# Designing a minibinder against a bacterial killer protein

How can a small protein grip a surface that is both charged and oily? The site on this target, a bacterial plasmid maintenance system killer protein, mixes lysines and arginine with methionine, leucine and phenylalanine. A binder has to cover nonpolar patches without stranding the nearby charges away from water or a partner.

Target sequence: MRKMKFELLFTDHAKEQMRELMHQKAKKSVFKAVAKVLGLMETDLRHPSLNTHKYSEIEGPNGEDVFESYAQNRTPGAYRIFWHYGPDKGKITIIEICHHP

Starting binder, 91 residues: DEIGKGWSLEDAWSLFREAVRRGSRKPKNKEAYNRLPPELKPLLDELIEELYKFNQVDDGDEDSEEMTRAHAAFVKAYDRFFDRAEELEAA

This is the structural model for those sequences.
Amino acid sequence: MRKMKFELLFTDHAKEQMRELMHQKAKKSVFKAVAKVLGLMETDLRHPSLNTHKYSEIEGPNGEDVFESYAQNRTPGAYRIFWHYGPDKGKITIIEICHHP
Amino acid sequence: DEIGKGWSLEDAWSLFREAVRRGSRKPKNKEAYNRLPPELKPLLDELIEELYKFNQVDDGDEDSEEMTRAHAAFVKAYDRFFDRAEELEAA
């Protein structure tokens, strides 16, 4: 099985959401789970545990298809990671990291 | 030369993201690290160290004193690094 490696890019919005998550004292293990999933996306984007599917309600800035992947943890209300391929080959852009779509 | 430094907030983010993924105390992307303004390097080194310590704490008790202190130290180091990086890029 060929595992494709991607460089992750983050929008300013996604960076702000990441910062908000890490400042939440009640969600320290959630932050660790999200970080682990982002690492998995870099090394094995098609890993089944990501439960990735197309999210048709939004598009990327150049009309890119947007996908939703999950960061599971022991706490209900798992975080969701929205991303698109590109803009360059071998890259994906994280658009949003949020508890609620 | 201050003009045309060649670094950006994206370099800072890339180095932090690498540390999150690898758990390593030393940057693998040496080119991005070397591009950082000199004053950001010790701040990043501290952030990586505190992230490493935070990752070593057992997740079994979210509210333990150890977890609380490690998280607070990590967050403080993150804010120091990125707040300063944002100031430098805006200048």
């Amino acid at each position: 099985m060929r595992k494709m490696k991607f460089e992750l890019l983050f929008t300013d919005h996604a960076k702000e959401q990441m910062r908000e998550l890490m400042h939440q004292k009640a969600k320290k293990s959630v932050f660790k789970a999200v970080a682990k999933v982002l690492g998995l996306m870099e090394t094995d984007l098609r890993h089944p545990s990501l439960n990735t599917h197309k999210y048709s309600e939004i598009e990327g800035p150049n009309g890119e298809d947007v996908f939703e992947s999950y960061a599971q943890n022991r706490t209900p209300g798992a975080y969701r990671i929205f991303w698109h391929y590109g803009p360059d080959k071998g890259k994906i852009t994280i658009i949003e990291i949020c508890h609620h779509p | 030369d201050e003009i045309g430094k060649g670094w950006s907030l994206e370099d800072a983010w890339s180095l932090f993201r690498e540390a999150v993924r690898r758990g390593s105390r030393k940057p693998k992307n040496k080119e991005a690290y070397n591009r950082l303004p000199p004053e950001l390097k010790p701040l990043l080194d501290e952030l990586i160290e505190e992230l490493y310590k935070f990752n070593q704490v057992d997740d079994g008790d979210e509210d333990s004193e150890e977890m609380t202190r490690a998280h607070a130290a990590f967050v403080k180091a993150y804010d120091r690094f990125f707040d300063r990086a944002e100031e430098l890029e805006a200048a």

All structures and changes in binding here are computed predictions, and none has been checked by measurement. Each design makes substitutions in the best design so far and is compared with it. Substitutions always refer to the binder, which initially meets the target through helices 1, 3 and 4 and the loop before helix 4.

## 1. M67->D/D79->F

What happens when M67->D adds an acid to helix 4 and D79->F removes one? The design scores far below the start. M67 originally rests against the target's K28, while D79 forms a salt bridge with the target's R19 and a hydrogen bond with its H23. Phenylalanine can make neither bond, a plausible cost, but the model finds no reliable pose and either substitution could be responsible.

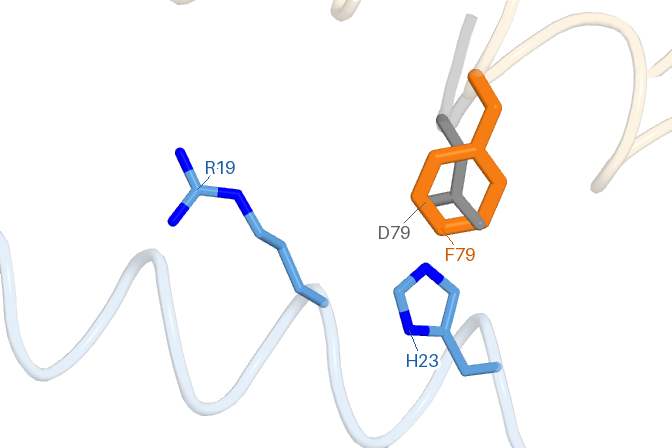
D79->F near the target's R19 and H23, with the old side chain gray, the new one orange and target residues blue, as in all close-ups. Dashes in these pictures mark polar contacts in a single prediction; the text goes by what most predictions agree on, which may be fewer bonds.

## 2. F54->M

Can F54->M replace a ring in helix 3 with a flexible chain? By the model, the result is less likely to bind. F54 lies against the target's K28, F31 and K32, with a backbone hydrogen bond to K32. Methionine may fit this patch less well, though the complex is too uncertain to show how.

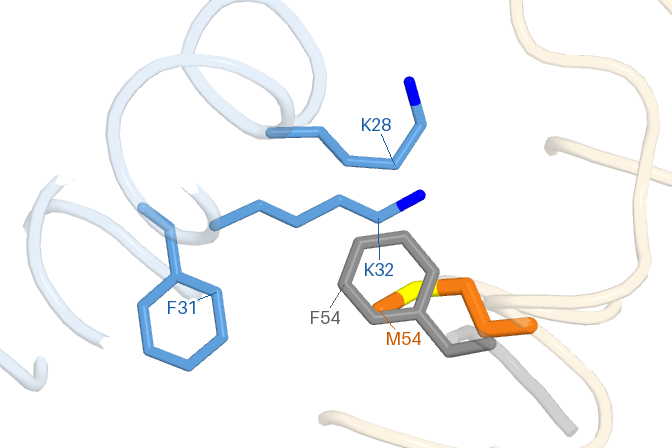
F54->M beside the target's K28, F31 and K32.

## 3. F74->W

Is there room in helix 4 for F74->W? This design scores below the start. Tryptophan touches the target's M22 and F31 just as phenylalanine does, and the binder's F16 also reaches M22. These contacts do not explain the decline.

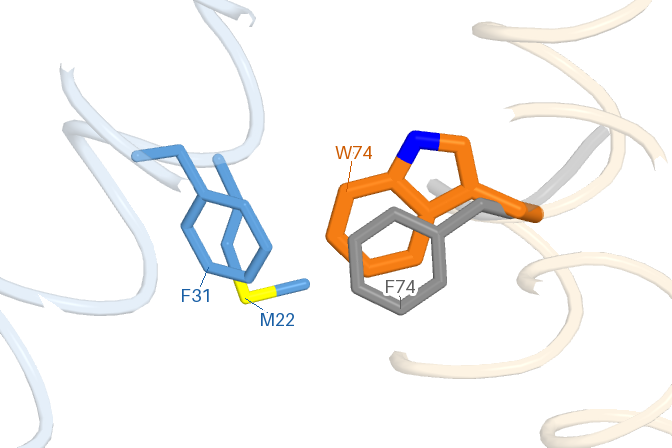
F74->W with the target's M22 and F31.

## 4. F54->L/E62->D

How do two smaller side chains fare, F54->L in helix 3 and E62->D in the loop after it? The pair is less likely to bind, by the model. L54 only grazes the target's K32 and leaves its K28 and F31. D62 keeps a backbone hydrogen bond to K28 but loses glutamate's bonds to the target's S29. Shorter reach at either position could account for the result.

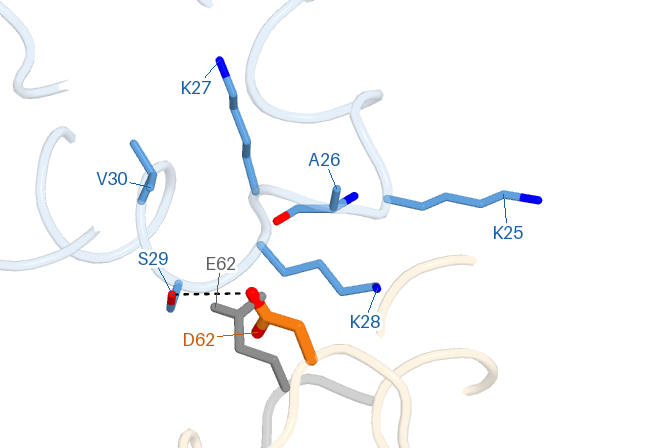
E62->D alongside target residues K25 through V30.

## 5. Y78->L

What does Y78->L do in helix 4? It scores above the start and is carried forward. Tyrosine lies against the target's R19 and M22, whereas leucine touches only M22. In helix 1, the binder's W13 leaves the target's F10 and gains M22, while the binder's L9 reaches the target's K15. A compact nonpolar side chain may let its neighbours settle better around the methionine.

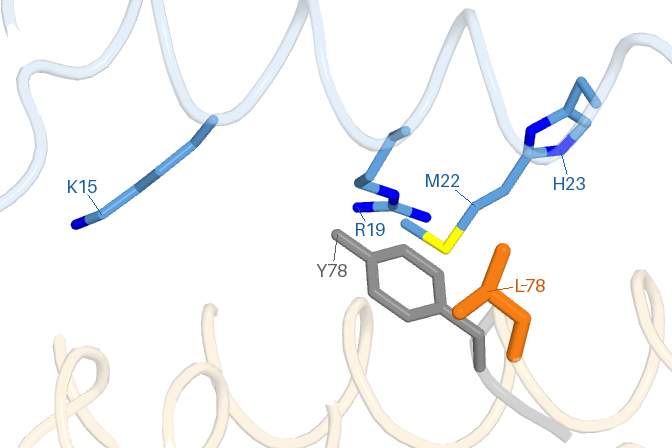
Y78->L among the target's K15, R19, M22 and H23.

## 6. S24->V/T68->V

Suppose two hydroxyls go, through S24->V in the loop after helix 1 and T68->V in helix 4? The model makes this design more likely to bind, so both valines stay, together with L78.

Position 24 has no lasting target contact either way. At 68, a hydrogen bond to the target's K25 gives way to packing against it, which is reasonable because lysine has a hydrocarbon stem. The binder's H71 and F82 also gain contact with the target's Q24 and R19, respectively. Neither valine can be credited alone.

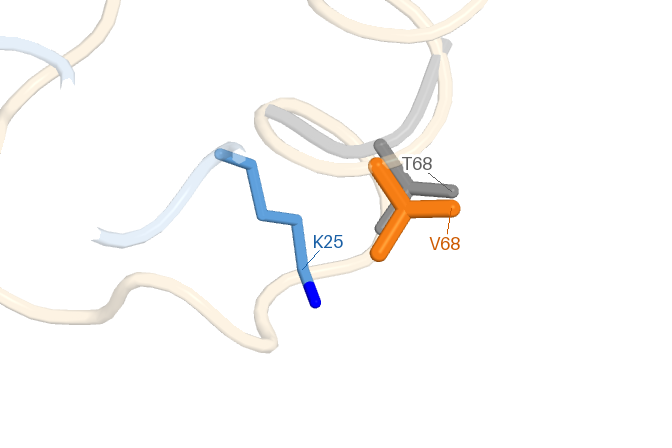
T68->V next to the target's K25.

## 7. E62->P

Does stiffening the loop with E62->P matter? The design scores level with the best design so far and is not kept. By this stage E62 simply leans on the target's A26, and proline does the same. The acid appears dispensable in this arrangement.

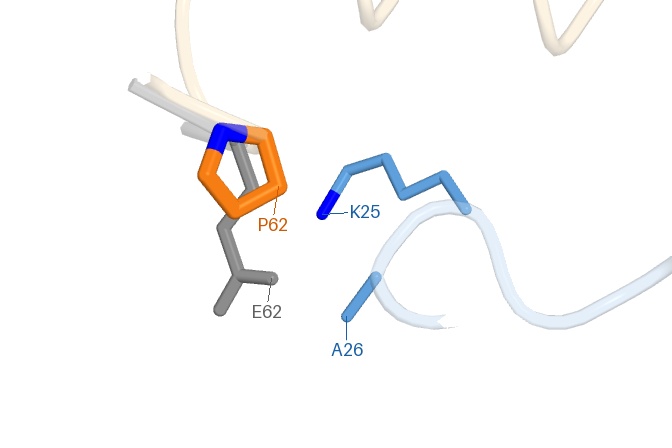
E62->P near the target's K25 and A26.

## 8. E10->L/F54->L

What comes of leucines in helices 1 and 3, E10->L/F54->L? Binding becomes far less likely, by the model. L10 touches the target's E7 and L9 but cannot keep glutamate's salt bridge to its K15. L54 stays on the target's K28 and loses its F31. Leaving K15 without its partner may be costly, although the two effects are entangled.

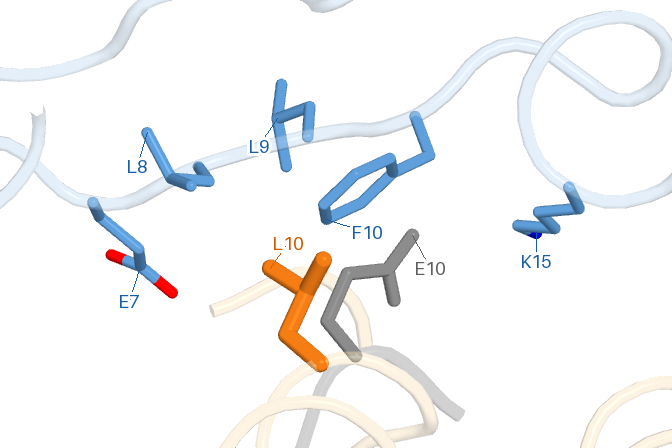
E10->L with the target's E7, L8, L9, F10 and K15.

## 9. F74->L

Can F74->L shrink this nonpolar side chain in helix 4? It scores far below the best design so far. Phenylalanine spans the target's M22 and F31, but leucine reaches only M22, and the binder's W13 loses its own contact with that methionine. Since tryptophan also fares worse at 74, the position seems to need phenylalanine's particular size and shape.

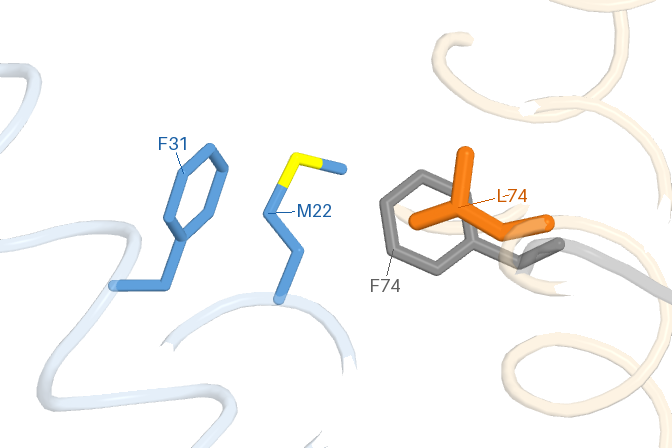
F74->L beside the target's M22 and F31.

## 10. H71->Y/L78->M

How does helix 4 take H71->Y/L78->M? By the model, the pair is much less likely to bind. H71 hydrogen-bonds to the backbone of the target's M22 and K25 and nestles against its H23, Q24 and K25, while L78 covers M22. The longer tyrosine may not reproduce those bonds, but no dependable pose emerges, and methionine could share the blame.

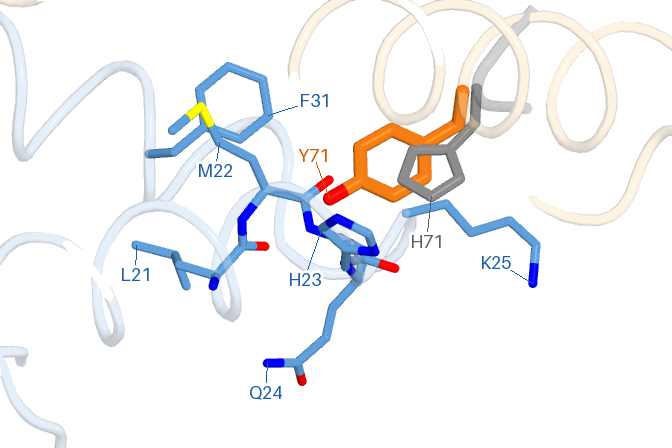
H71->Y, with the variant laid onto the earlier design's pose, near target residues L21 through K25 and F31.

## 11. V75->R

What if V75->R puts a positive charge on helix 4? The design falls below the best design so far in score. Arginine touches the target's H23, as valine does, but the binder's F82 loses the target's R19. A long cation may sit poorly on this already positive surface.

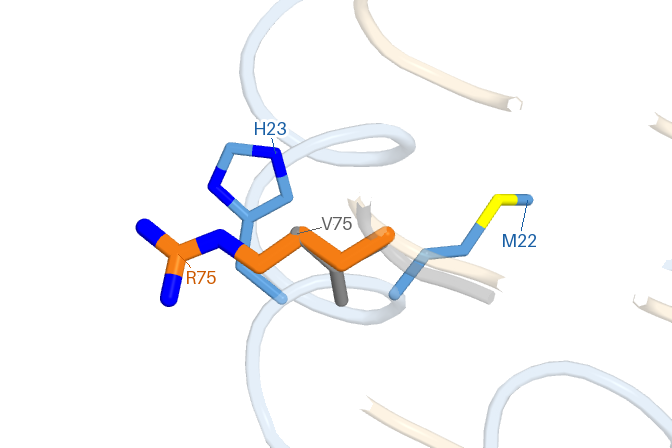
V75->R by the target's M22 and H23.

## 12. R21->K/H71->D

What follows from R21->K in helix 1 with H71->D in helix 4? The model finds binding far less likely. R21 rests on the target's K36, whereas its replacement only brushes the target's G39. D71 gains a salt bridge to the target's K27 but gives up histidine's backbone bonds, and the binder's W13 and F74 both leave the target's M22. The new charge pair apparently cannot repay the combined losses.

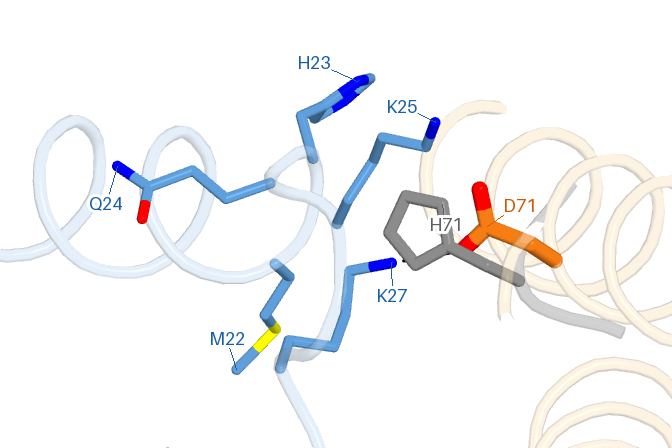
H71->D with the target's M22, H23, Q24, K25 and K27.

## 13. F54->H/N55->D

Can the end of helix 3 turn more polar with F54->H/N55->D? The score is essentially unchanged, and the pair is set aside. H54 keeps the packing and backbone bond with the target's K28 but loses its F31. D55 turns asparagine's glancing contacts into a backbone bond to K28 and a salt bridge with the target's K32, while the binder's D59 lets go of K28. Gains and losses may cancel.

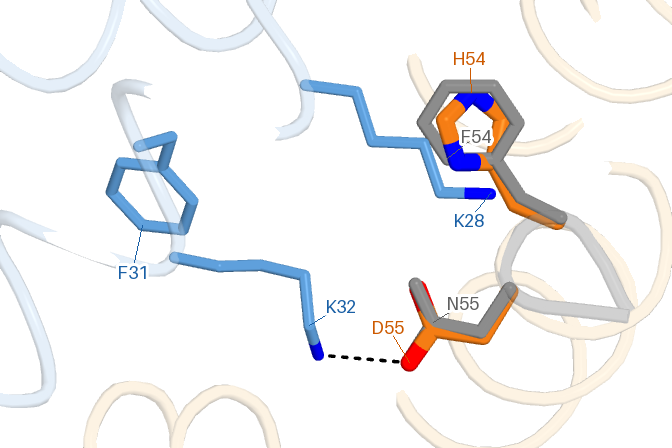
F54->H/N55->D facing the target's K28, F31 and K32.

## 14. H71->M/D79->R

What is the effect of H71->M/D79->R, both in helix 4? This design scores far below the best design so far, with no trustworthy pose. Methionine cannot replace histidine's hydrogen bonds to the target backbone, and arginine puts a like charge where D79 pairs with the target's R19. Either could disrupt the interface.

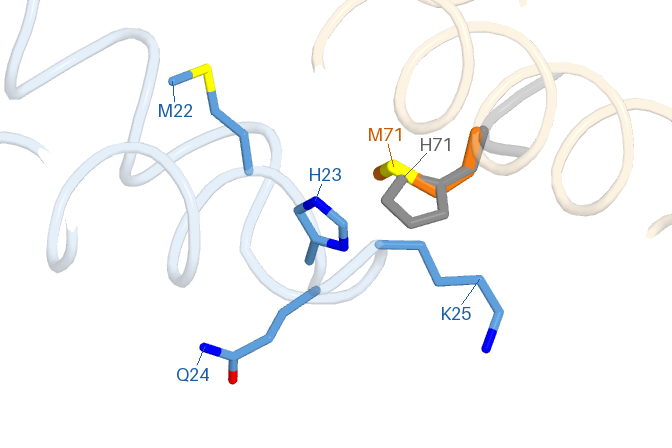
H71->M, with the variant laid onto the earlier design's pose, near target residues M22 through K25.

## 15. F54->L/D59->E

How does F54->L in helix 3 combine with D59->E in the following loop? By the model, the design is about as likely to bind as before, and it is not adopted. L54 touches only the target's K28, and E59 preserves the salt bridge to that lysine. The binder's F54 and F74 contacts with the target's F31 disappear, but the binder's F16 reaches it instead. Leucine is therefore tolerable at 54 in some settings, which casts some suspicion on E10->L in design 8.

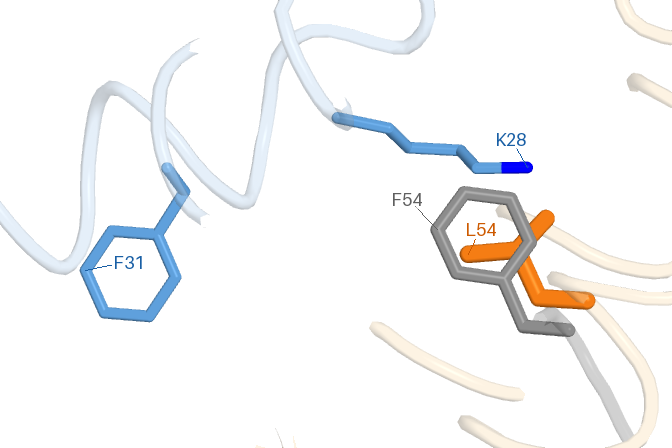
F54->L with the target's K28 and F31.

## 16. L78->I

Does moving a branch with L78->I matter in helix 4? The isomer scores below leucine. Both touch the target's M22, but the binder's F54 now loses the target's F31, and its F82 loses the target's R19. Branching next to the backbone suits helices less well and may shift the packing.

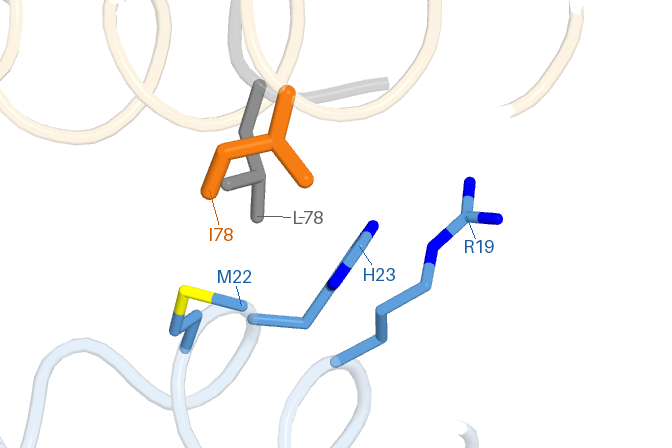
L78->I near the target's R19, M22 and H23.

## 17. W13->Q/V20->W

What if tryptophan moves along helix 1, through W13->Q/V20->W? The design roughly ties the best design so far and is not retained. W13 covers the target's K15, M18, R19 and M22, whereas Q13 makes no lasting contact. V20 touches the target's F31, K32 and A35, while W20 spreads over its M18, M22, F31, V34, A35 and L38. The ring may cover the nonpolar patch comparably from either position.

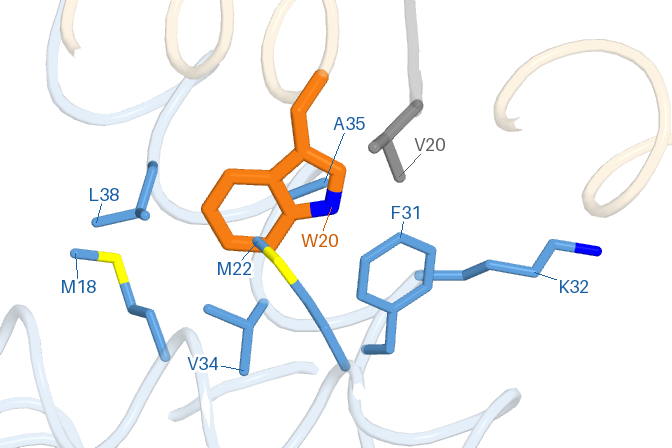
V20->W with the target's M18, M22, F31, K32, V34, A35 and L38.

## 18. L78->M/F82->M

How do two methionines in helix 4, L78->M/F82->M, perform? They leave the design much less likely to bind, by the model. M78 still meets the target's M22, but M82 scarcely reaches the target's R19, which F82 lies against. The binder's W13 loses R19 too. Uncovering that arginine may hurt, though neither substitution is tested alone.

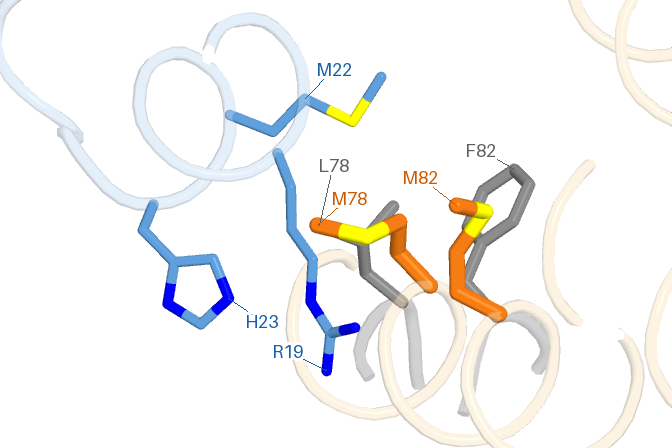
L78->M/F82->M beside the target's R19, M22 and H23.

## 19. R17->M

What does removing a charge from helix 1 with R17->M do? It scores above the best design so far and is kept. Arginine touches the target's F10, M18 and L38 and forms a salt bridge with its E42, while methionine touches only F10. The binder's W13 trades the target's M22 for F10, and the binder's R21 now lies against L38 and E42. An uncharged chain may suit these oily surroundings better, leaving the acid to neighbouring arginines.

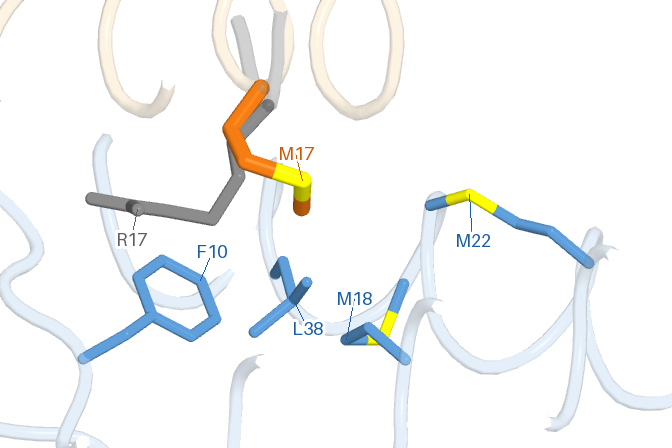
R17->M, with the old binder laid onto the new pose, near the target's F10, M18, M22 and L38.

## What the target asks of a binder

Design 19 is the best overall, carrying R17->M/S24->V/T68->V/Y78->L. It scores far above the start, and its predicted interface is confident.

Final binder: DEIGKGWSLEDAWSLFMEAVRRGVRKPKNKEAYNRLPPELKPLLDELIEELYKFNQVDDGDEDSEEMVRAHAAFVKALDRFFDRAEELEAA

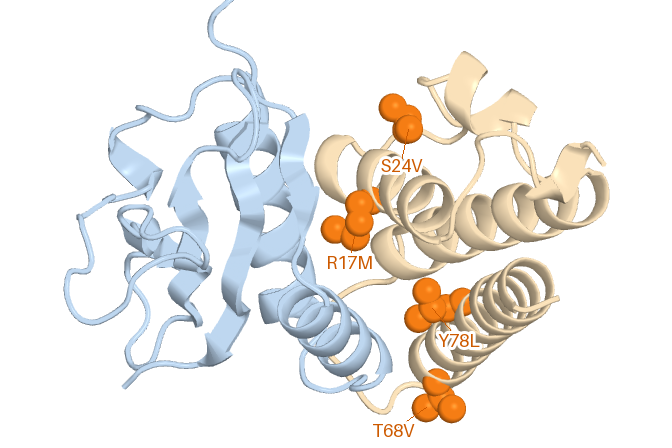
The final complex, with the target pale blue, the binder pale orange and side chains that differ from the start as orange spheres.

The predictions favor well-fitted nonpolar side chains over the target's F10, M18, M22 and F31. On the binder, that means phenylalanine at 74, leucine at 78, methionine at 17 and a tryptophan on helix 1, at 13 or alternatively 20. Valines at 68 and 75 and phenylalanine at 82 rest against the target's K25, H23 and R19, respectively, and valine at 24 is supported only together with V68.

Around that core, the favored design pairs charges: binder E10 with target K15, D79 with R19, D59 with K28 and K32, D63 with K25, and binder R21 and R22 with target E42. The binder's H71 bonds to the target backbone. Every design replacing E10, H71 or D79 scores far lower, though always with a second substitution present.

The model disfavors resizing F74, tyrosine or isoleucine at 78, arginine at 75 and methionine at 54. Position 62 accepts proline, and 54 accepts leucine or histidine in some combinations. Extra contacts alone are a poor guide, since the favored side chains at 17 and 78 each touch less of the target than those they replace.